# Changing a nanobody against a bacterial DUF7336 protein

The target is a bacterial DUF7336 domain-containing protein, and the sequence used here may be just one domain of it.

Target sequence: MKYVYLLQHSYEYEYKGEIFDEIKIIGVFATKENAEKVIDKYNSLPGFKDHPLECFHIDKFEVDNISSWDEGFLKWEDAY

The site combines a strand running from target F56 to K60 with strand residues Y5, S10, E12 and D21, helical residues K32, E36, I39 and L53 to C55, and loop residue P52. The binder is a nanobody, numbered sequentially along its chain.

Starting design: EVQLVESGGGLVQAGGSLRLSCVASGIKIRYSKMAWYRQPPGNERDWVATIKNRKPEYADSVKGRFTVSRDNAKNTLYLQMNSLEPEDTATYYCWDGLDEIWGQGTLVTVSS

This is the structural model for those sequences.
Amino acid sequence: MKYVYLLQHSYEYEYKGEIFDEIKIIGVFATKENAEKVIDKYNSLPGFKDHPLECFHIDKFEVDNISSWDEGFLKWEDAY
Amino acid sequence: EVQLVESGGGLVQAGGSLRLSCVASGIKIRYSKMAWYRQPPGNERDWVATIKNRKPEYADSVKGRFTVSRDNAKNTLYLQMNSLEPEDTATYYCWDGLDEIWGQGTLVTVSS
């Protein structure tokens, strides 16, 4: 089994009373260690340095594995 | 040694509260998707709550009663359980989704 590690940074913000997510995909890595090294570099950059470290998050994925949406999705109008 | 150790389980009366802790050793949980699962006696292991990037999610059966949180300085995951019901009786497990590690579990028994 081959695995990859997805590194993202995300946080919630409010605009005109509504909550939104700001999401950035930083990269895909062969090891957790390589993803963590990138966090140390990115945490010094503008924007990233202004948010808590836990806004960085790492997810593990199996290569060539279908993980979701295997039956499709419903359009909003089709759900009614 | 890498491990997750749950504590805080016990016997409590219906309507009571408990706080579970999961202390991680040998790994840091800061960047991980962390979760709580439970296994009622004679039943399958059920998802309870997840926290990733300070964003909690809850199973419908516990929403509004349970709160998951993380203290990254103490490398500890918490589950605050309020308004406990007999149906909440289970062994509660901590799960680190990134490192794919289970804790040993802590038993919660809710009496009527």
């Amino acid at each position: 089994m081959k695995y990859v590690y997805l590194l993202q940074h995300s946080y919630e913000y409010e605009y005109k009373g509504e909550i939104f997510d700001e999401i950035k995909i930083i990269g895909v890595f062969a090891t957790k260690e390589n993803a963590e090294k990138v966090i140390d570099k990115y945490n010094s950059l503008p924007g990233f340095k202004d948010h808590p470290l836990e806004c960085f998050h790492i997810d593990k994925f199996e290569v060539d594995n279908i993980s979701s949406w295997d039956e499709g999705f419903l359009k909003w109008e089709d759900a009614y | 040694e890498v491990q997750l150790v749950e504590s805080g389980g016990g016997l409590v009366q219906a309507g009571g509260s408990l706080r579970l802790s999961c202390v991680a050793s040998g790994i840091k949980i800061r960047y991980s998707k962390m979760a709580w699962y439970r296994q009622p006696p004679g039943n399958e292991r059920d998802w309870v709550a997840t926290i990733k990037n300070r964003k909690p999610e809850y199973a419908d059966s516990v929403k509004g009663r349970f709160t998951v949180s993380r203290d990254n300085a103490k490398n500890t995951l918490y589950l605050q359980m309020n308004s406990l019901e007999p149906e909440d009786t289970a062994t509660y497990y901590c799960w680190d989704g990134l490192d794919e590690i289970w804790g040993q579990g802590t038993l919660v028994t809710v009496s009527s």

Every structure and outcome here is computed, and none is measured. Each variant is made from the running best, initially the starting design, and compared with it.

## K52E and L98D

Binder K52, in CDR2, touches target H57 and forms a salt bridge with D59. Binder L98, in CDR3, nestles against target Y5, K32, I58 and D59. From what the model says, K52E with L98D likely diminishes binding greatly. The variant finds no reliable pose. Both new carboxylates would lie near target D59, so repulsion is plausible, though neither change can be blamed alone.

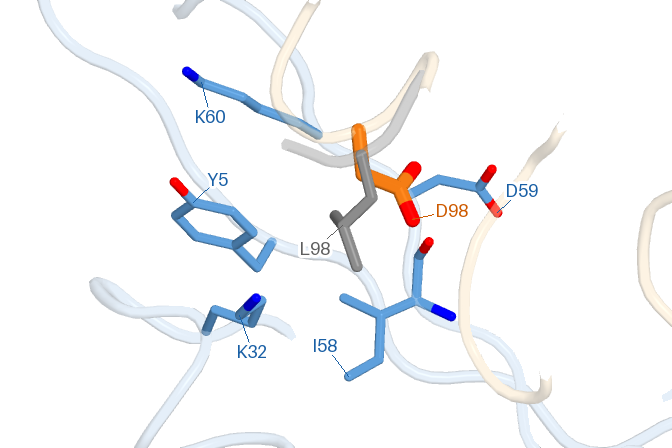
L98D laid onto the earlier design's pose near target Y5, K32, I58 and D59, with the old side chain gray, the new one orange and the target blue. Throughout, dashed lines are the polar contacts of just the one model drawn; the description keeps to bonds found in a majority of the models.

## I27V and N53A

Binder I27, in CDR1, has no lasting target contact. Binder N53, in CDR2, hydrogen-bonds to target S10 and touches C55 and H57. Basically, I27V with N53A pushes predicted binding upward, and the variant becomes the running best. V27 also makes no steady contact, while A53 rests against target H57. The lost hydrogen bonds may have barely repaid the cost of stripping water from asparagine, but V27 could also contribute indirectly.

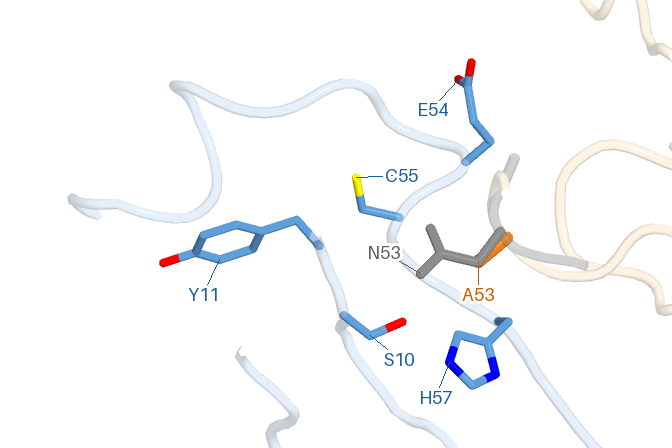
N53A beside target S10, C55 and H57.

## K52Q and R54L

Binder K52 pairs with target D59, and binder R54, also in CDR2, leans on target E54 and forms a salt bridge with it. With K52Q and R54L, predicted binding improves, and both changes are carried forward. Q52 hydrogen-bonds to target H57 and D59, while L54 still lies against E54. Exposed salt bridges often contribute little because water competes for the charges, which may be why this pair can give them up.

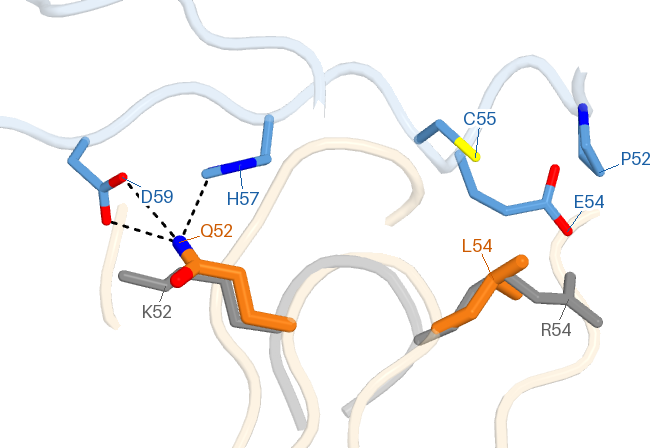
R54L and K52Q with target P52, E54, H57 and D59.

## Y31E

Binder Y31, in CDR1, rests on target I39, F56 and I58, and its backbone hydrogen-bonds to that of I58. In the Y31E variant, the modelled bond with the target is far weaker than in the running best. No dependable pose emerges. Glutamate removes the ring and brings a charge to a hydrophobic patch, probably undoing an anchor.

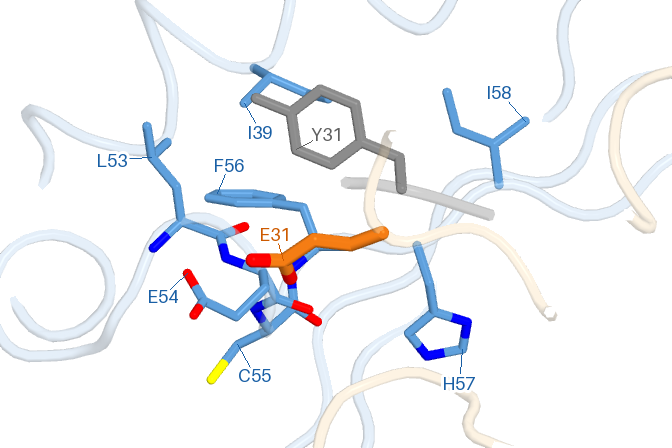
Y31E laid onto the earlier design's pose near target I39, F56 and I58.

## Y31W and L98F

Binder Y31 and L98 both touch target I58, with Y31 also reaching I39 and F56, and L98 reaching Y5, K32 and D59. Where Y31W and L98F are made, predicted affinity falls steeply. The model cannot place the variant with confidence. Both replacements are hydrophobic but larger, so one or both may crowd the interface.

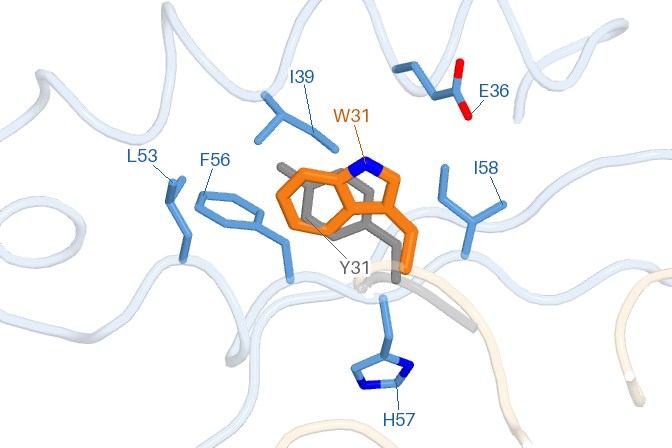
Y31W near target I39, F56 and I58.

## A53K

In the running best, binder A53 sits against target C55. From what the model says, A53K likely diminishes binding, so alanine stays. K53 hydrogen-bonds to target S10 and touches H57. Other contacts appear, but binder K55 loses its salt bridge with target D21, and binder L98 leaves target K32. Accommodating the long side chain may shift the binder.

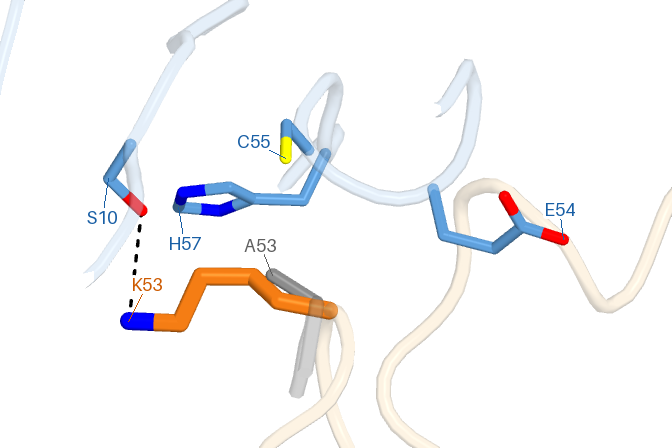
A53K beside target S10, C55 and H57.

## Y31V and D99N

Binder Y31 covers target I39, F56 and I58, while binder D99, in CDR3, forms a salt bridge with target K32. Basically, Y31V with D99N pushes predicted binding downward. V31 keeps the backbone hydrogen bond and touches target I58, but no longer reaches I39 or F56. N99 makes only a hydrogen bond to target K32. Either the reduced hydrophobic cover or the lost charge could account for the decline.

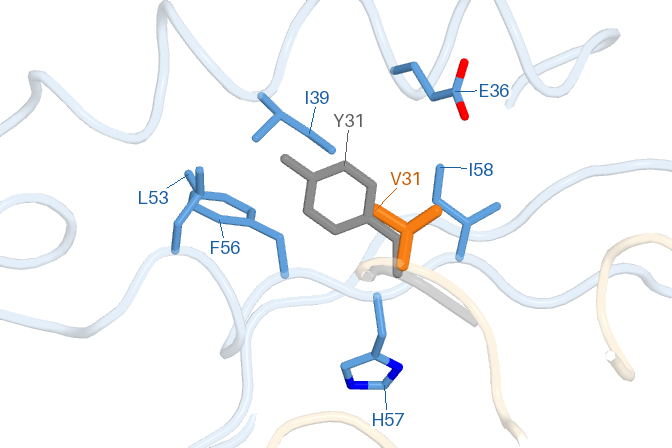
Y31V near target I39, F56 and I58.

## Y31T and E100R

Binder Y31 spans the hydrophobic patch, and binder E100, in CDR3, lies along target K60 in a salt bridge. With Y31T and E100R, predicted binding worsens. Like valine, T31 holds target I58 but misses I39 and F56. R100 hydrogen-bonds to the backbone of target K60, putting like charges close together. Backbone pairing at binder position 31 thus survives a small side chain, though neither variant matches the running best.

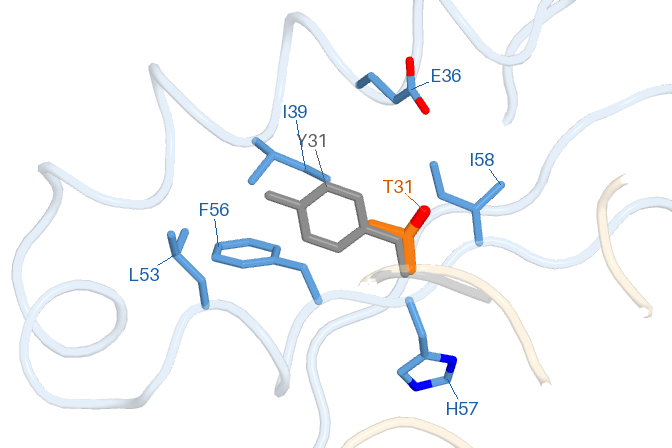
Y31T near target I39, F56 and I58.

## R30Y and L98Y

Binder R30, in CDR1, lies against target L53 and E54, and binder L98 against target Y5, K32, I58 and D59. In the R30Y and L98Y variant, the modelled bond is far weaker than in the running best. Y30 adds a contact with target I39, and Y98 hydrogen-bonds to E36. However, binder Y31 loses target F56, and binder Q52 loses its hydrogen bond to target H57. The new rings seem to gain contacts by displacing their neighbors.

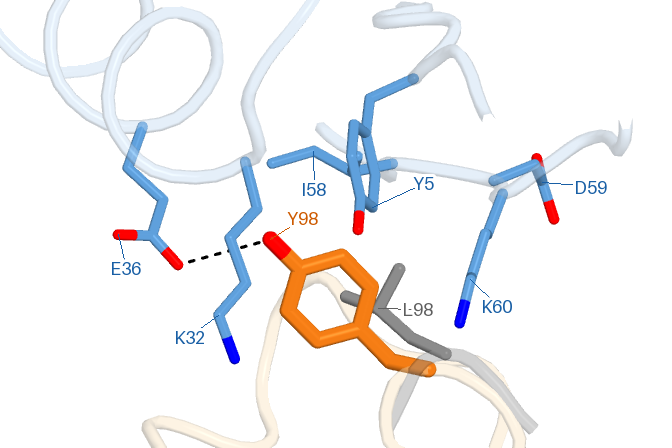
L98Y among target Y5, K32, E36 and I58.

## Y31R and L98F

Binder Y31 and L98 share target I58 and cover the surface on either side of it. Where Y31R and L98F are made, computed affinity drops sharply, and no trustworthy pose is found. Arginine would bring charge to the hydrophobic patch, while phenylalanine adds bulk nearby. Their effects cannot be separated.

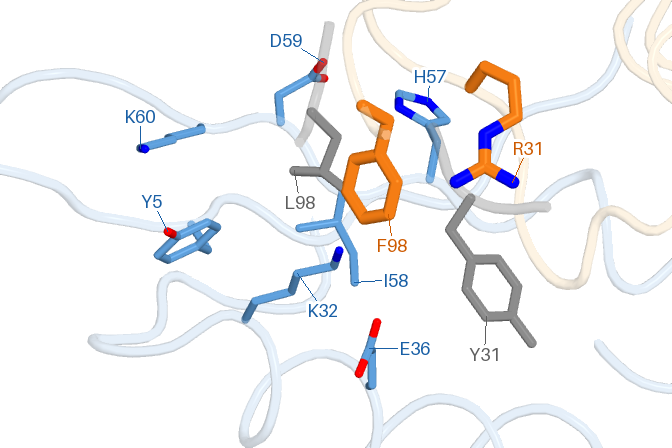
L98F and Y31R near target Y5, K32, E36 and I58.

## L54Y

Binder L54 rests against target E54. From what the model says, L54Y likely diminishes binding. Y54 makes no consistent contact with the target. Leucine and the earlier arginine both touched target E54, so an aliphatic chain may settle here more readily than a rigid ring.

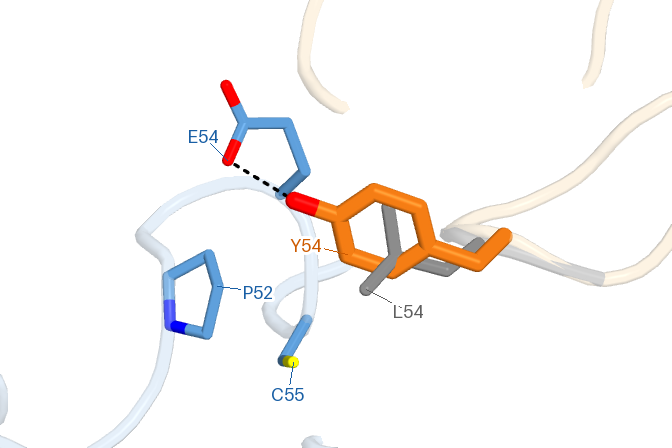
L54Y near target P52, E54 and C55.

## Q52R and E100D

Binder Q52 hydrogen-bonds to target H57 and D59, and binder E100 pairs with target K60. Basically, Q52R with E100D pushes predicted binding downward. R52 forms a salt bridge with target D59 and still touches H57, but without the hydrogen bond. D100 loses steady contact. Aspartate keeps the charge but is one carbon shorter, so reach may matter alongside any cost of the arginine.

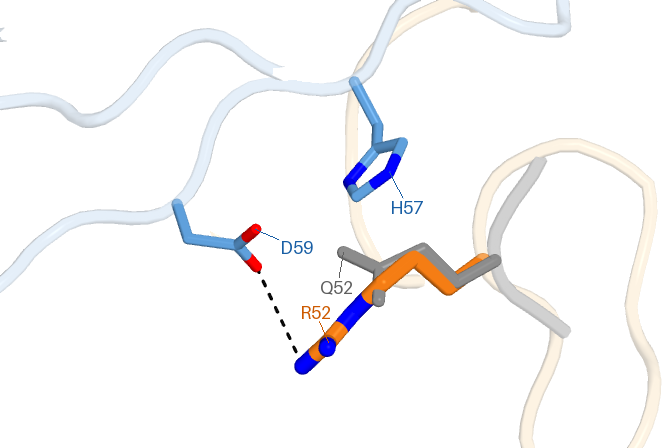
Q52R with target H57 and D59.

## Y31F and A53M

Binder Y31 contacts target I39, F56 and I58, and binder A53 contacts target C55. With Y31F and A53M, predicted binding worsens greatly. F31 keeps the tyrosine's contacts and adds target L53, while M53 touches target S10, C55 and H57. These contacts do not explain the loss. Methionine's bulk would fit the lysine result, but the missing tyrosine hydroxyl could also matter.

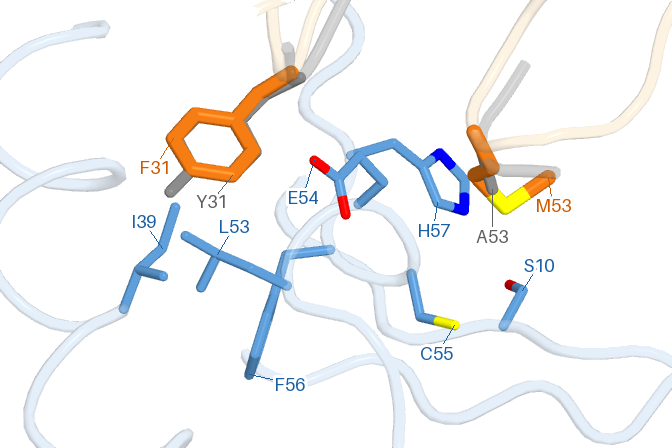
Y31F and A53M with target S10, I39, L53, C55, F56 and H57.

## R30P and L98K

Binder R30 touches target L53 and E54, and binder L98 sits between target Y5, K32, I58 and D59. In the R30P and L98K variant, the modelled bond is much weaker than in the running best. Its placement is too uncertain to read contacts. Proline may distort the backbone next to binder Y31, and lysine would put a positive charge beside target K32.

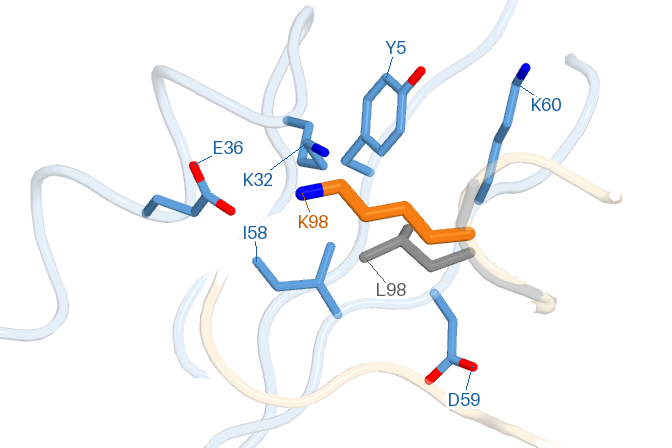
L98K laid onto the earlier design's pose near target Y5, K32, I58 and D59.

## R30N and L98F

Binder R30 again starts on target L53 and E54, and binder L98 on target Y5, K32, I58 and D59. Where R30N and L98F are made, predicted affinity falls a long way. N30 has no stable contact. F98 touches target Y5, K32, I58 and K60, but binder D99 and E100 both lose their salt bridges. The ring may push CDR3 out of position, although the loss at binder position 30 could share the blame.

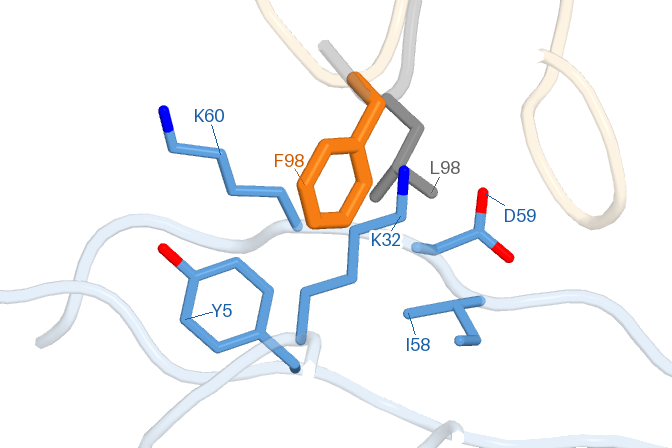
L98F among target Y5, K32, I58 and K60.

## L98Q

Binder L98 offers a branched, nonpolar side chain to target Y5, K32, I58 and D59. From what the model says, L98Q likely diminishes binding. Q98 hydrogen-bonds to target K32 and the backbones of I58 and K60, but no longer touches Y5. Binder Q52 also loses its hydrogen bond to target D59. This single change suggests that new polar bonds do not replace leucine's hydrophobic fit.

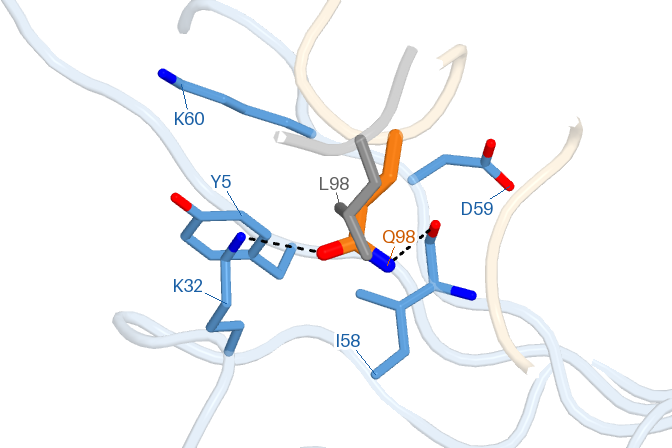
L98Q among target Y5, K32, I58 and K60.

## R30I

Binder R30 lies against target L53 and E54, with no steady salt bridge in the running best. Basically, R30I pushes predicted binding upward, and it is carried forward. I30 keeps both contacts, and binder Y31 regains the contact with target L53 that it had at the start. A compact hydrophobic side chain probably covers this surface at less cost than a flexible, charged one.

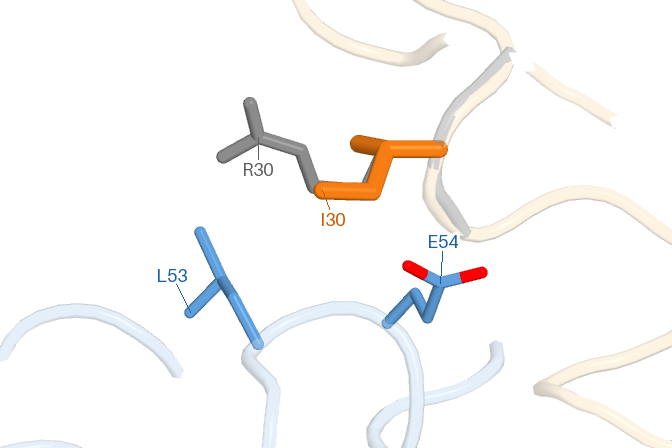
R30I against target L53 and E54.

## Q52P and K55M

Binder Q52 hydrogen-bonds to target H57 and D59, and binder K55, in CDR2, forms a salt bridge with target D21. With Q52P and K55M, predicted binding worsens greatly. P52 in the binder makes no lasting contact, M55 touches target E12, and binder L54 moves from target E54 to D21. The pair removes polar links and probably reshapes CDR2.

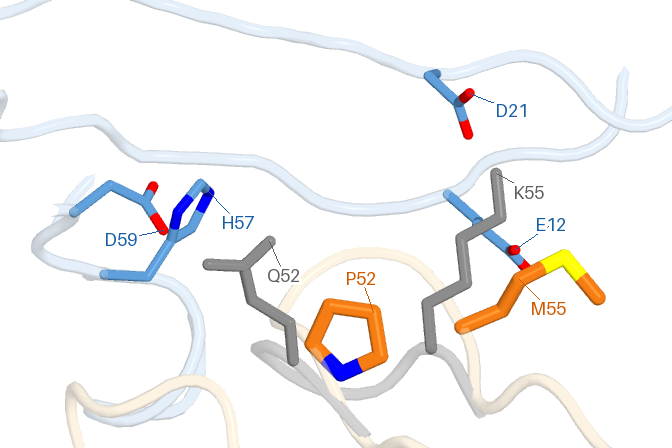
Q52P and K55M with target E12, D21, H57 and D59.

## The final design

The overall best carries I27V, R30I, K52Q, N53A and R54L. It is predicted to bind far better than the starting design, with a confidently modelled interface.

Final design: EVQLVESGGGLVQAGGSLRLSCVASGVKIIYSKMAWYRQPPGNERDWVATIQALKPEYADSVKGRFTVSRDNAKNTLYLQMNSLEPEDTATYYCWDGLDEIWGQGTLVTVSS

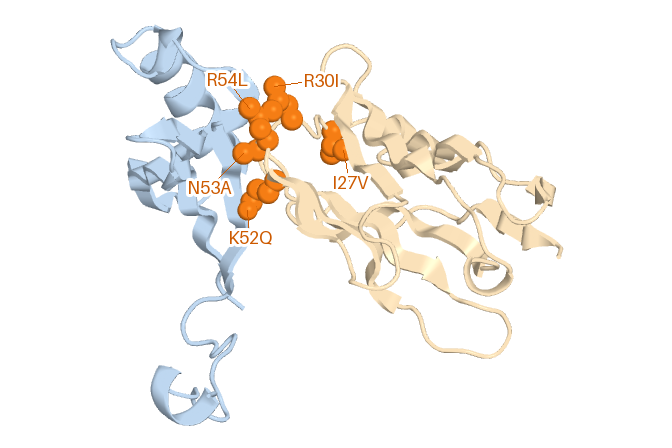
The whole final complex, with the target pale blue, the binder pale orange and side chains that differ from the start as orange spheres.

## What this target wants from a binder

The predictions favor two anchors around target I58. Tyrosine at binder position 31 covers target I39, L53 and F56 while pairing with the I58 backbone, and leucine at position 98 fits against target Y5 and K32. Every variant that replaces either fares worse, though most carry a second change.

Nearby, the predictions favor aliphatic side chains: isoleucine at binder position 30 against target L53 and E54, and leucine at 54 against target P52 and E54. They also favor a small residue at binder position 53 and glutamine at 52, which hydrogen-bonds to target H57 and D59. The best design keeps binder K55, D99 and E100 opposite target D21, K32 and K60, respectively, although none of these salt bridges is tested alone.

The predictions argue against charge at the anchors, rings at binder positions 54 and 98, long side chains at 53 and, less certainly, proline at 30 or 52. Extra contacts alone are a poor guide, since several variants gain them and still lose predicted affinity.